# Fitting a helical minibinder to a DUF1214 domain-containing protein

A surface that mixes oily, polar and charged groups poses a chemical problem: a binder must cover the nonpolar patches without stranding polar groups away from water. This site on a bacterial DUF1214 domain-containing protein is such a surface. Its strands display aromatic rings among hydroxyl groups and an arginine, while its loops carry leucines, lysines and exposed backbone.

Target sequence: MKKINTDEISSGEMFGARDFLRDNYLYRYAGAKLGLYGNSRQDALYFGYFVDANHQPLDASKSNYELHFPKGDLPPTKAFWSLTMYDGKTQLLVANPLKRYLLNSTMLKSYKYGPDGSLTLSISHDNPGPAKQPNWLPAPDGPFYCVFRVYLPGDTVLSGTWKKPQLQPSPTSARATTN

Starting minibinder, 73 residues: MELSEKELIEQAKITRELMEQLSDQYKRYVKENGMSKEDAKLIGKYFMPEIPANLGNLELIRRRLEKVRRKAQ

Folding the sequences together gives this model.
Amino acid sequence: MKKINTDEISSGEMFGARDFLRDNYLYRYAGAKLGLYGNSRQDALYFGYFVDANHQPLDASKSNYELHFPKGDLPPTKAFWSLTMYDGKTQLLVANPLKRYLLNSTMLKSYKYGPDGSLTLSISHDNPGPAKQPNWLPAPDGPFYCVFRVYLPGDTVLSGTWKKPQLQPSPTSARATTN
Amino acid sequence: MELSEKELIEQAKITRELMEQLSDQYKRYVKENGMSKEDAKLIGKYFMPEIPANLGNLELIRRRLEKVRRKAQ
């Protein structure tokens, strides 16, 4: 039996990682009770983003972040993946100017790709500019976490050979100056 | 952090807005990719509206609303 990838749980506990996992388990129970998701974990795997690549708490008031997938390194799936933004304080969706609460694989034709075919997603409170806006997942002005979901995952996701990329703090410093 | 009743109701609207967006995305995705009837049903079961995530969020909002309403009595 393969574990859901929560390698970062010890650092993530600071931002409600344990509460999220419990509520997600409760949701699966509610789904089974409604007859919607009584399936095995081969139907879906979830990966939490609770810390950055340096194991620091995620806080979009202090930093911008990127999630980078080299060409060909998106998780294999017979269905789709999604990356959903949650407010770290409320654990609810984040209101934003685009009404964009997640990025998913149905948007693959809309993303902007690097010259090498890579996909970089921007995770920030402020709009990263027109060139990056198609790849932007708006974050709150404060703590946040993300959940990456892979539905009908392929073999390398199920076996754990595929590893989720880490959230990297932006090479540029914290957000632009405020007034 | 404590949200007011009005803020919690707004959060429920946002959650349903996401579910509606996912429904529209699913319909377009199936149409554009020419999926078999069987594959479309299977993907629809899990994709639209990402039922585990959105039902979980609505349940959290419901519990918080109950707490806020009890405190107001």

Two binder helices meet the site. The first lies along target Leu93, Tyr101 and Leu102, and the second reaches target Phe80, Arg149 and Tyr151. All structures here are models, and every effect on binding is predicted from them. Each design is made from the best sequence so far, called the reference, and compared with it.

## 1. Binder Met1 and Ile61

The swaps are methionine 1 to serine and isoleucine 61 to alanine. Met1, in the opening loop, rests on target Lys89, and Ile61, in the second helix, on target Leu92. With both swaps, the binder is expected to bind just as tightly, so the starting sequence remains the reference.

Neither small residue holds a steady contact. Binder Arg64 also loses its hydrogen bond to the backbone of target Thr90, while binder Tyr29 gains one to the backbone of target Ala79. The lost contacts may be minor, or the new bond may offset them.

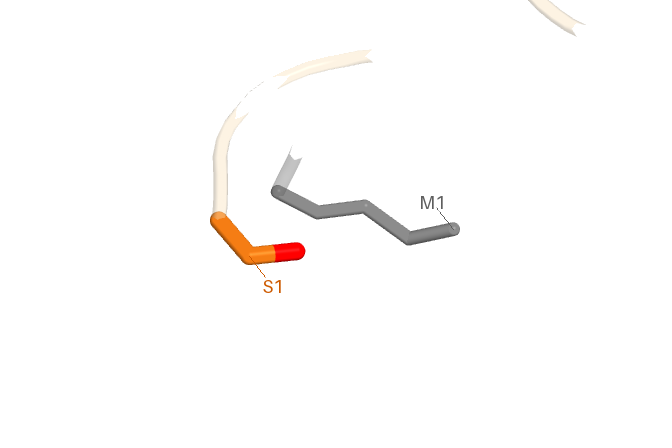
Methionine 1 to serine, with the old binder overlaid on the new pose, the old side chain gray and the new one orange; target residues, blue in close-ups, are too distant to appear here. Here and below, any dashes link polar atoms that lie close in one sampled model; only those that persist from model to model count as bonds in the text.

## 2. Binder Tyr46 and Arg63

This design changes tyrosine 46 to isoleucine and arginine 63 to phenylalanine, both in the second helix. Tyr46 lies against target Asp43, Tyr151 and Leu152, whereas Arg63 has no regular partner. The predicted effect on binding is detrimental, and the pair is dropped.

Ile46 no longer reaches target Asp43, the binder moves, and binder Leu42 leaves target Leu152. A short, branched side chain probably cannot fill the space of the broad ring, although Phe63 may share the blame.

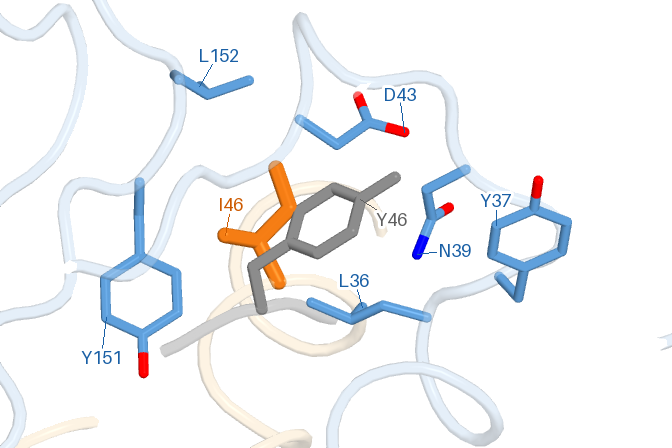
Tyrosine 46 to isoleucine, with target Asp43, Tyr151 and Leu152.

## 3. Binder Gln11 and Phe47

Glutamine 11 to glycine is paired with phenylalanine 47 to asparagine. Gln11, in the first helix, touches target Leu92 and hydrogen-bonds to the backbone of target Leu93. Phe47, in the second, covers target Phe80 and Thr106. With these swaps in place, the target is predicted to be engaged about as well as by the reference, which stands.

Gly11 only grazes target Leu92, and Asn47 makes no lasting contact. The binder resettles with its Leu3 on target Leu92, which may compensate in part.

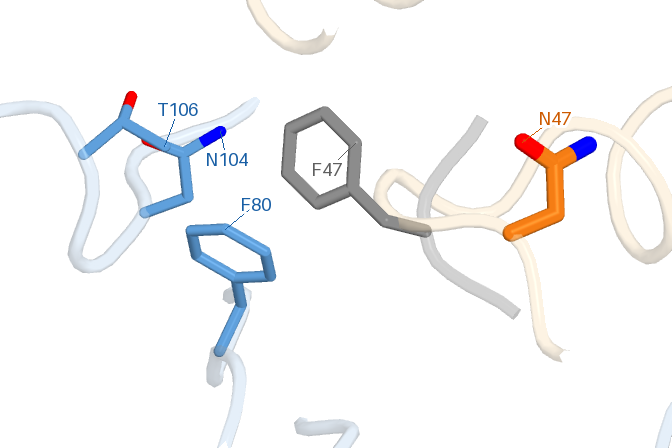
Phenylalanine 47 to asparagine, with target Phe80, Asn104 and Thr106.

## 4. Binder Gln25 and Ile43

Here the swaps are glutamine 25 to glutamate, in the first helix, and isoleucine 43 to glycine, in the second. Gln25 hydrogen-bonds to target Asn104 and Thr106, and Ile43 sits on target Ala79. Predicted affinity declines from the reference, and neither swap is kept.

Glu25 preserves those hydrogen bonds, but Gly43 merely skims target Phe80 and Leu152 in an altered pose. Glycine removes packing and tends to destabilize helices, making it the likelier cause, though the added charge is not tested separately.

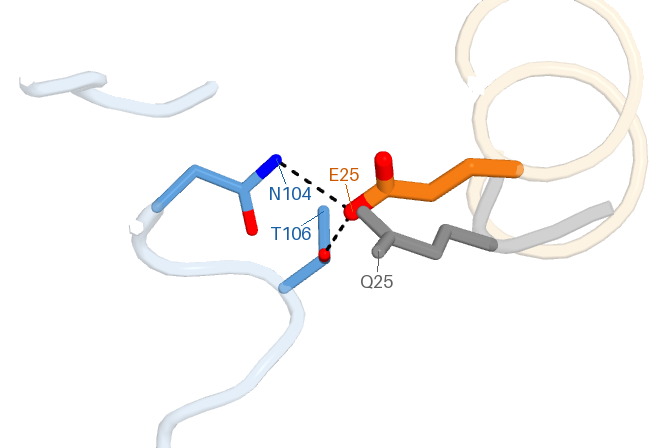
Glutamine 25 to glutamate, with target Asn104 and Thr106.

## 5. Binder Leu55 and Arg64

The second helix receives leucine 55 to phenylalanine and arginine 64 to proline. Leu55 brushes target Leu36, while Arg64 bonds to the backbone of target Thr90 and lies on target Leu92. The modeled complex suggests that the pair loosens binding, so the reference stays.

Phe55 finds target Tyr27, but Pro64 has no stable contact, and binder Leu3 leaves target Thr90. Proline lacks both arginine's reach and the backbone amide hydrogen that a helix uses, which plausibly outweighs the new aromatic contact.

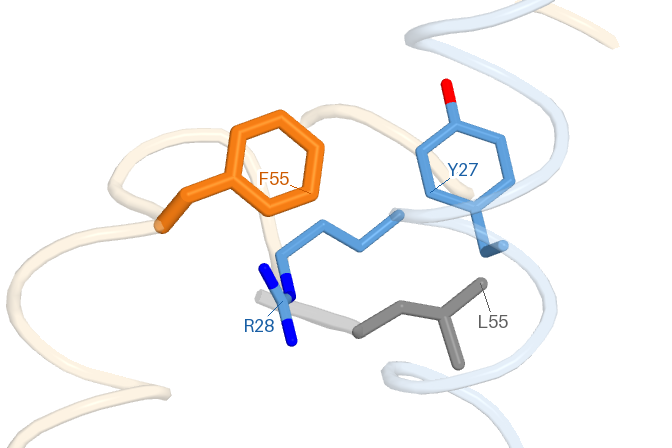
Leucine 55 to phenylalanine, overlaid in the new pose, with target Tyr27 and Arg28.

## 6. Binder Gln11

A single swap, glutamine 11 to serine, shortens the side chain that meets target Leu92 and the backbone of target Leu93. With serine, the binder is expected to bind about as tightly, and Gln11 is retained.

Ser11 loses the hydrogen bond and scarcely reaches target Leu92, while binder Tyr46 picks up target Ala79. As with glycine in design 3, the bond appears dispensable.

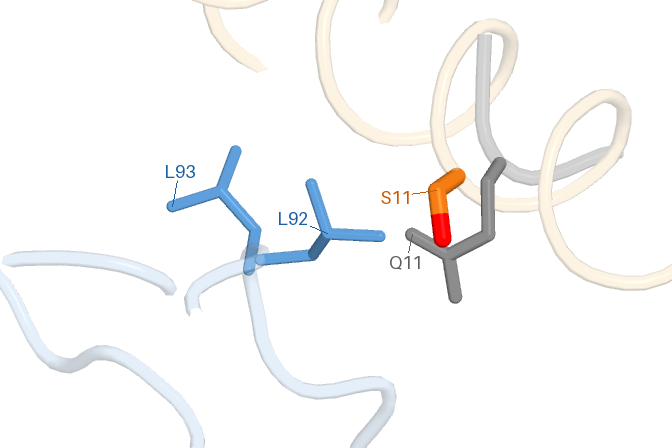
Glutamine 11 to serine, with target Leu92 and Leu93.

## 7. Binder Pro52

The swap is proline 52 to asparagine, within the second helix, where the proline ring leans on target Tyr37. Its computed effect on binding is favorable, and this design becomes the reference.

Asn52 has no steady partner, and in the adjusted pose binder Gln25 loses its bond to target Thr106. The contacts therefore do not explain the gain. Removing a proline may let the helix adopt a shape better suited to the site.

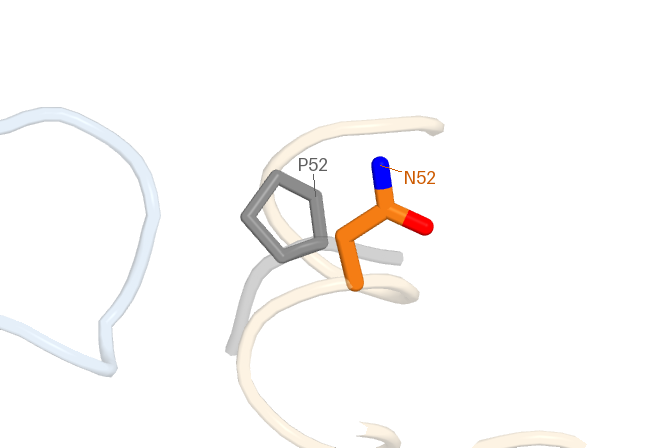
Proline 52 to asparagine, overlaid in the new pose, with no target residue near enough to draw.

## 8. Binder Leu22 and Glu32

The first helix receives leucine 22 to isoleucine and glutamate 32 to serine. Leu22 lightly touches target Leu102, and Glu32 has no consistent contact. With both in place, the target is engaged in the model as well as by the reference, and neither is adopted.

Ile22 sits more firmly on target Leu102, while Ser32 stays unengaged. Exchanging one aliphatic isomer for another probably buries too little extra surface to matter.

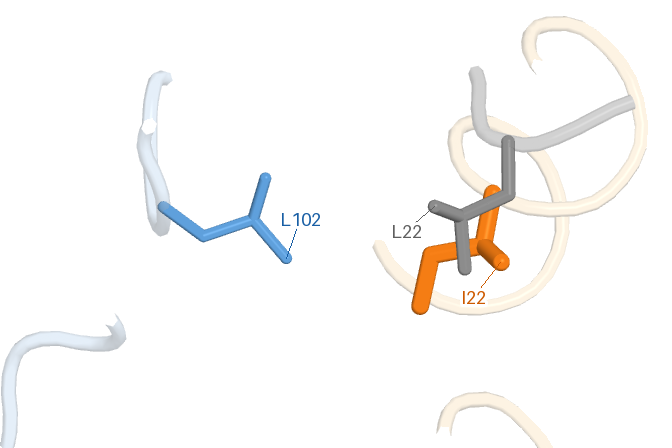
Leucine 22 to isoleucine, with target Leu102.

## 9. Binder Ser23

Serine 23 to aspartate changes a first-helix residue with no regular target contact. Predicted affinity shows no real departure from the reference, so serine stays.

Asp23 also lacks a partner, and binder Met1 slips off target Lys89. The new charge presumably remains in water, where it has little influence on the interface.

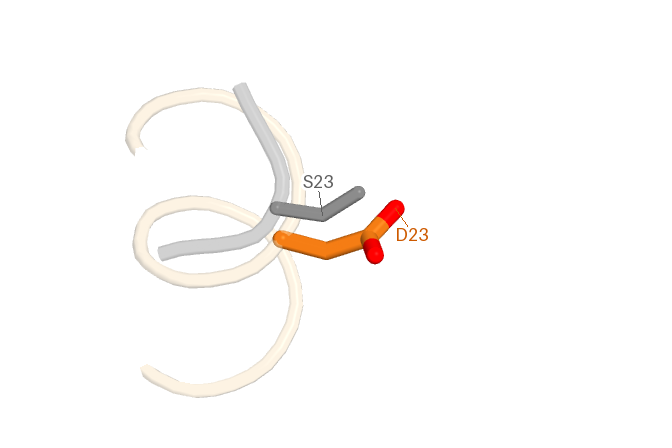
Serine 23 to aspartate, with no target residue near enough to draw.

## 10. Binder Arg16 and Asn57

This design combines arginine 16 to tyrosine, in the first helix, with asparagine 57 to aspartate, in the second. Neither old residue touches the target steadily. The modeled complex suggests that the swaps tighten binding, and both enter the reference.

Asp57 settles against target Leu92, and binder Gln25 regains its bond to target Thr106. Tyr16 remains off the interface. The added contacts may help, as may the more negative charge near a site bearing lysines, but neither swap can be credited alone.

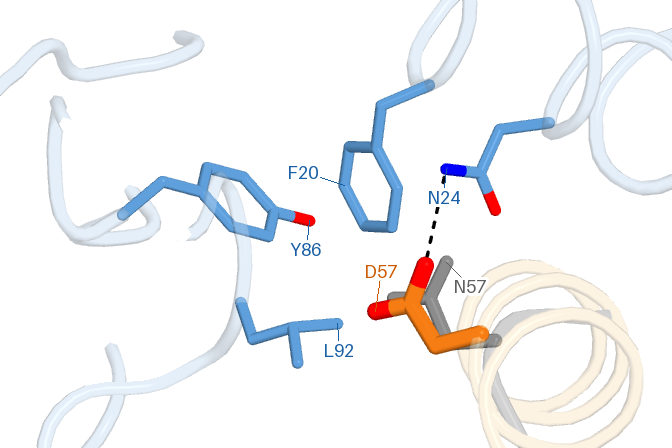
Asparagine 57 to aspartate, overlaid in the new pose, with target Phe20, Asn24, Tyr86 and Leu92.

## 11. Binder Pro49 and Asp57

The swaps are proline 49 to alanine and aspartate 57 to glutamine, both in the second helix. Pro49 rests on target Tyr151, and Asp57 on target Leu92. With these changes, the binder is expected to bind more tightly, and it becomes the reference.

Ala49 only grazes target Tyr151. Gln57 lies on target Tyr86 and hydrogen-bonds to the backbone of target Gln91, and the repositioned binder forms a salt bridge from its Lys45 to target Asp43. Glutamine is longer than aspartate and can donate hydrogen bonds, while alanine favors a regular helix. Either or both may contribute.

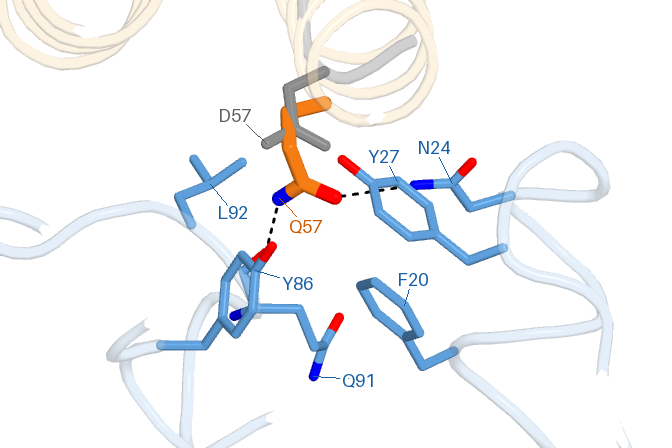
Aspartate 57 to glutamine, with target Tyr86, Gln91 and Leu92.

## 12. Binder Gln11 and Tyr29

Glutamine 11 to lysine accompanies tyrosine 29 to glutamine in the first helix. Gln11 meets target Leu92 and the backbone of target Leu93, and Tyr29 touches target Thr106. The predicted effect on binding is neutral, leaving the reference unchanged.

Both new residues reproduce the old contacts despite some movement of the binder. Lysine, like glutamine, offers a hydrogen-bond donor on a flexible carbon chain, which likely makes it an adequate substitute.

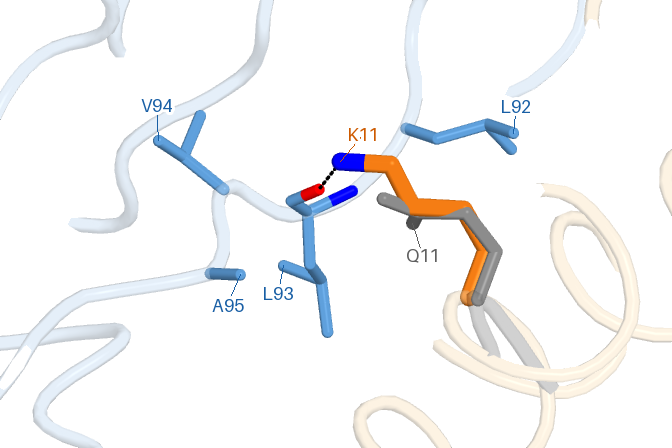
Glutamine 11 to lysine, with target Leu92, Leu93, Val94 and Ala95.

## 13. Binder Phe47 and Ile61

This design changes phenylalanine 47 to tyrosine and isoleucine 61 to glutamate. Phe47 covers target Phe80 and Thr106, and Ile61 adjoins target Leu92. With the pair in place, the target is predicted to be engaged less well than by the reference, and both are discarded.

Tyr47 keeps only target Phe80, Glu61 holds no steady contact, and binder Arg64 loses its backbone bond to target Thr90. Binder Asn54 gains a bond to target Tyr86 without rescuing the design. Since alanine at 61 is tolerated in design 1, the trouble may be a charge beside target Leu92, or the added hydroxyl at binder position 47.

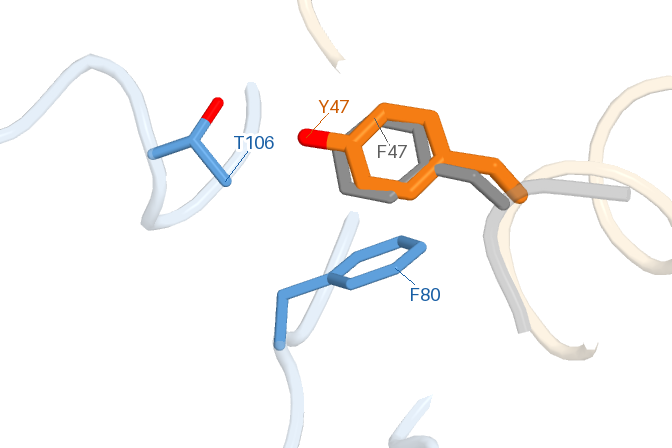
Phenylalanine 47 to tyrosine, with target Phe80 and Thr106.

## 14. Binder Phe47 and Ala49

Phenylalanine 47 to methionine comes with alanine 49 to glutamine. Phe47 contacts target Phe80 and Thr106, while Ala49 just reaches target Tyr151. Computed affinity stays level with the reference, which is retained.

In a shifted pose, Met47 holds target Phe80, and Gln49 brushes target Asn39 and Tyr151. Together with design 3, this suggests that binder position 47 does not require a ring.

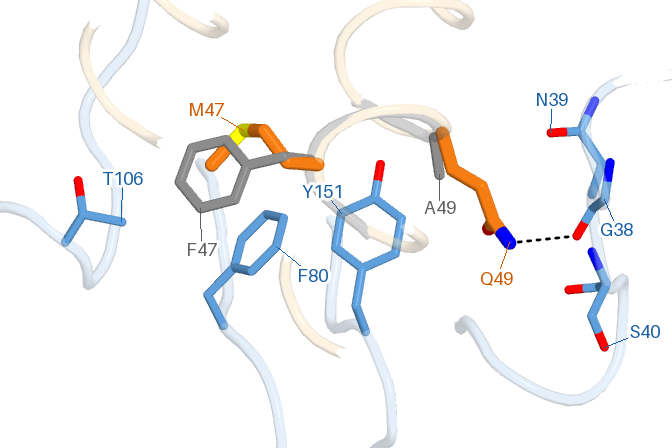
Phenylalanine 47 to methionine and alanine 49 to glutamine, overlaid in the new pose, with target Asn39, Phe80, Thr106 and Tyr151.

## 15. Binder Ala53 and Arg63

The second helix receives alanine 53 to tryptophan and arginine 63 to tyrosine. Ala53 skims target Arg149, and Arg63 has no settled contact. The modeled complex suggests that these swaps leave binding essentially unchanged, and they are not carried forward.

Trp53 spreads across the target's Tyr27, Leu34, Leu36, Tyr46 and Arg149, while binder Tyr63 stays unengaged. However, the binder moves and its Gln57 leaves target Tyr86. Making room for the large ring may cost as much as its packing provides.

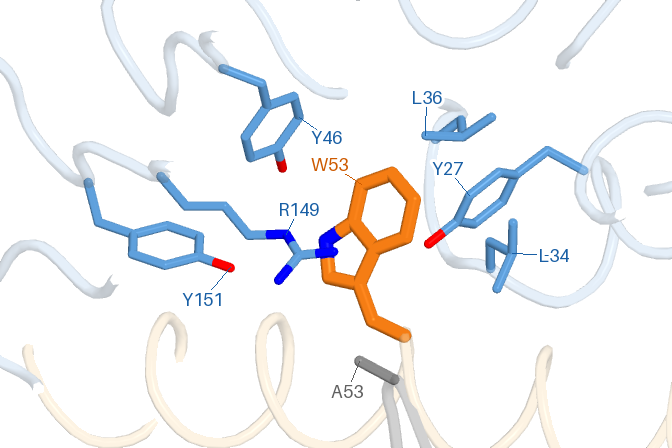
Alanine 53 to tryptophan, with target Tyr27, Leu34, Leu36, Tyr46 and Arg149.

## 16. Binder Gln21

Glutamine 21 to tryptophan replaces a first-helix residue that bonds to the backbone of target Lys99 and leans on target Tyr101. With tryptophan, the binder is expected to bind just as tightly, and the reference holds.

Trp21 lies on target Leu102 instead, and binder Glu17 stops packing against target Tyr101. New nonpolar contact may balance these losses.

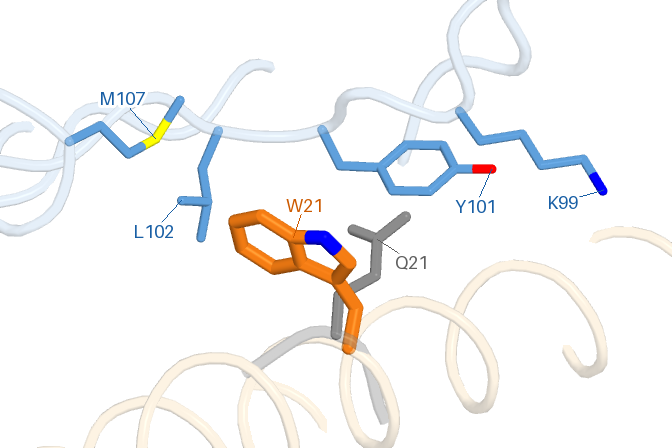
Glutamine 21 to tryptophan, with target Lys99, Tyr101, Leu102 and Met107.

## 17. Binder Gln21

Glutamine 21 to lysine puts a charge in place of the same amide, beside target Lys99 and Tyr101. The modeled effect on binding is neutral, so glutamine remains.

Lys21 runs alongside target Lys99 without the backbone hydrogen bond. Since side chains as different as tryptophan and lysine both forgo that bond, it probably contributes little.

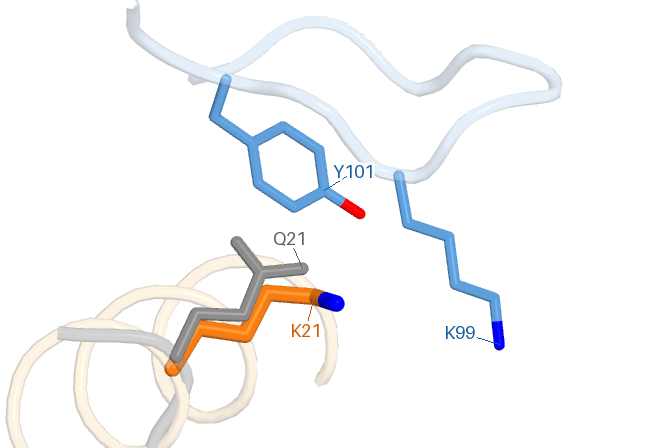
Glutamine 21 to lysine, with target Lys99 and Tyr101.

## 18. Binder Phe47 and Arg64

The swaps are phenylalanine 47 to leucine and arginine 64 to asparagine. Phe47 rests on target Phe80 and Thr106, and Arg64 bonds to the backbone of target Thr90. With these in place, the target is predicted to be engaged far less well than by the reference, and the pair is rejected.

Leu47 keeps target Phe80, while Asn64 meets target Tyr25 instead of Thr90. The binder shifts, breaking the salt bridge between its Lys45 and target Asp43. Because position 47 tolerates methionine and asparagine, suspicion falls on the loss of Arg64. Its hydrogen bond alone is an unlikely explanation, since design 1 loses that bond without penalty.

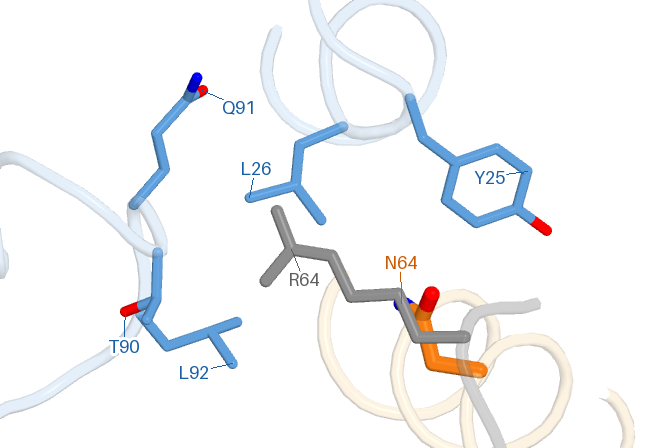
Arginine 64 to asparagine, with target Tyr25, Thr90, Gln91 and Leu92.

## The resulting binder

The best sequence is design 11, which is predicted to bind far better than the start and has a confidently modeled interface. Its net changes are arginine 16 to tyrosine, proline 49 to alanine, proline 52 to asparagine and asparagine 57 to glutamine.

Final sequence: MELSEKELIEQAKITYELMEQLSDQYKRYVKENGMSKEDAKLIGKYFMAEINANLGQLELIRRRLEKVRRKAQ

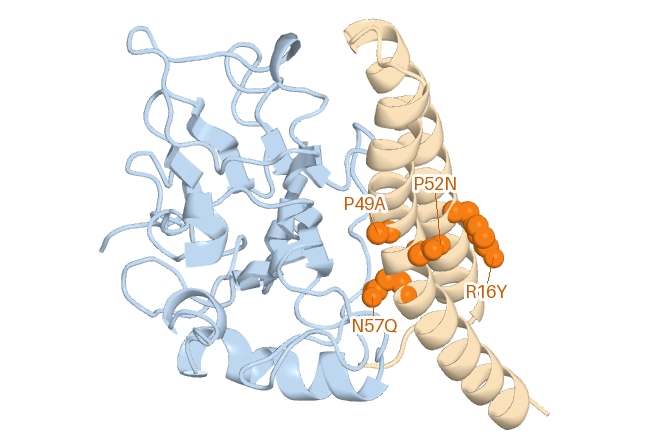
The whole final complex, with the target pale blue, the binder pale orange and the side chains that differ from the start as orange spheres.

## What this target wants from a binder

The predictions favor a second helix without prolines at 49 and 52, although only the swap at 52 is tested alone. Along that helix, they favor a broad aromatic residue at 46 against target Tyr151 and Leu152, a long neutral amide at 57 beside target Tyr86 and Gln91, and arginine at 64 near target Thr90. These preferences are inferred from paired swaps.

The best model also pairs binder Lys45, Glu50 and Glu17 with the opposite charges of target Asp43, Arg149 and Lys99, respectively. Nonpolar binder Ile14 and Leu18 cover target Leu93 and Tyr101. None of these positions is varied, so the case for them rests on modeled contacts alone.

Binder positions 11 and 21 accept varied side chains, and extra bulk at 53 brings no predicted gain. The predictions disfavor designs that replace the binder's Tyr46 or Arg64, put glycine at 43, or place a negative charge at 61 beside target Leu92.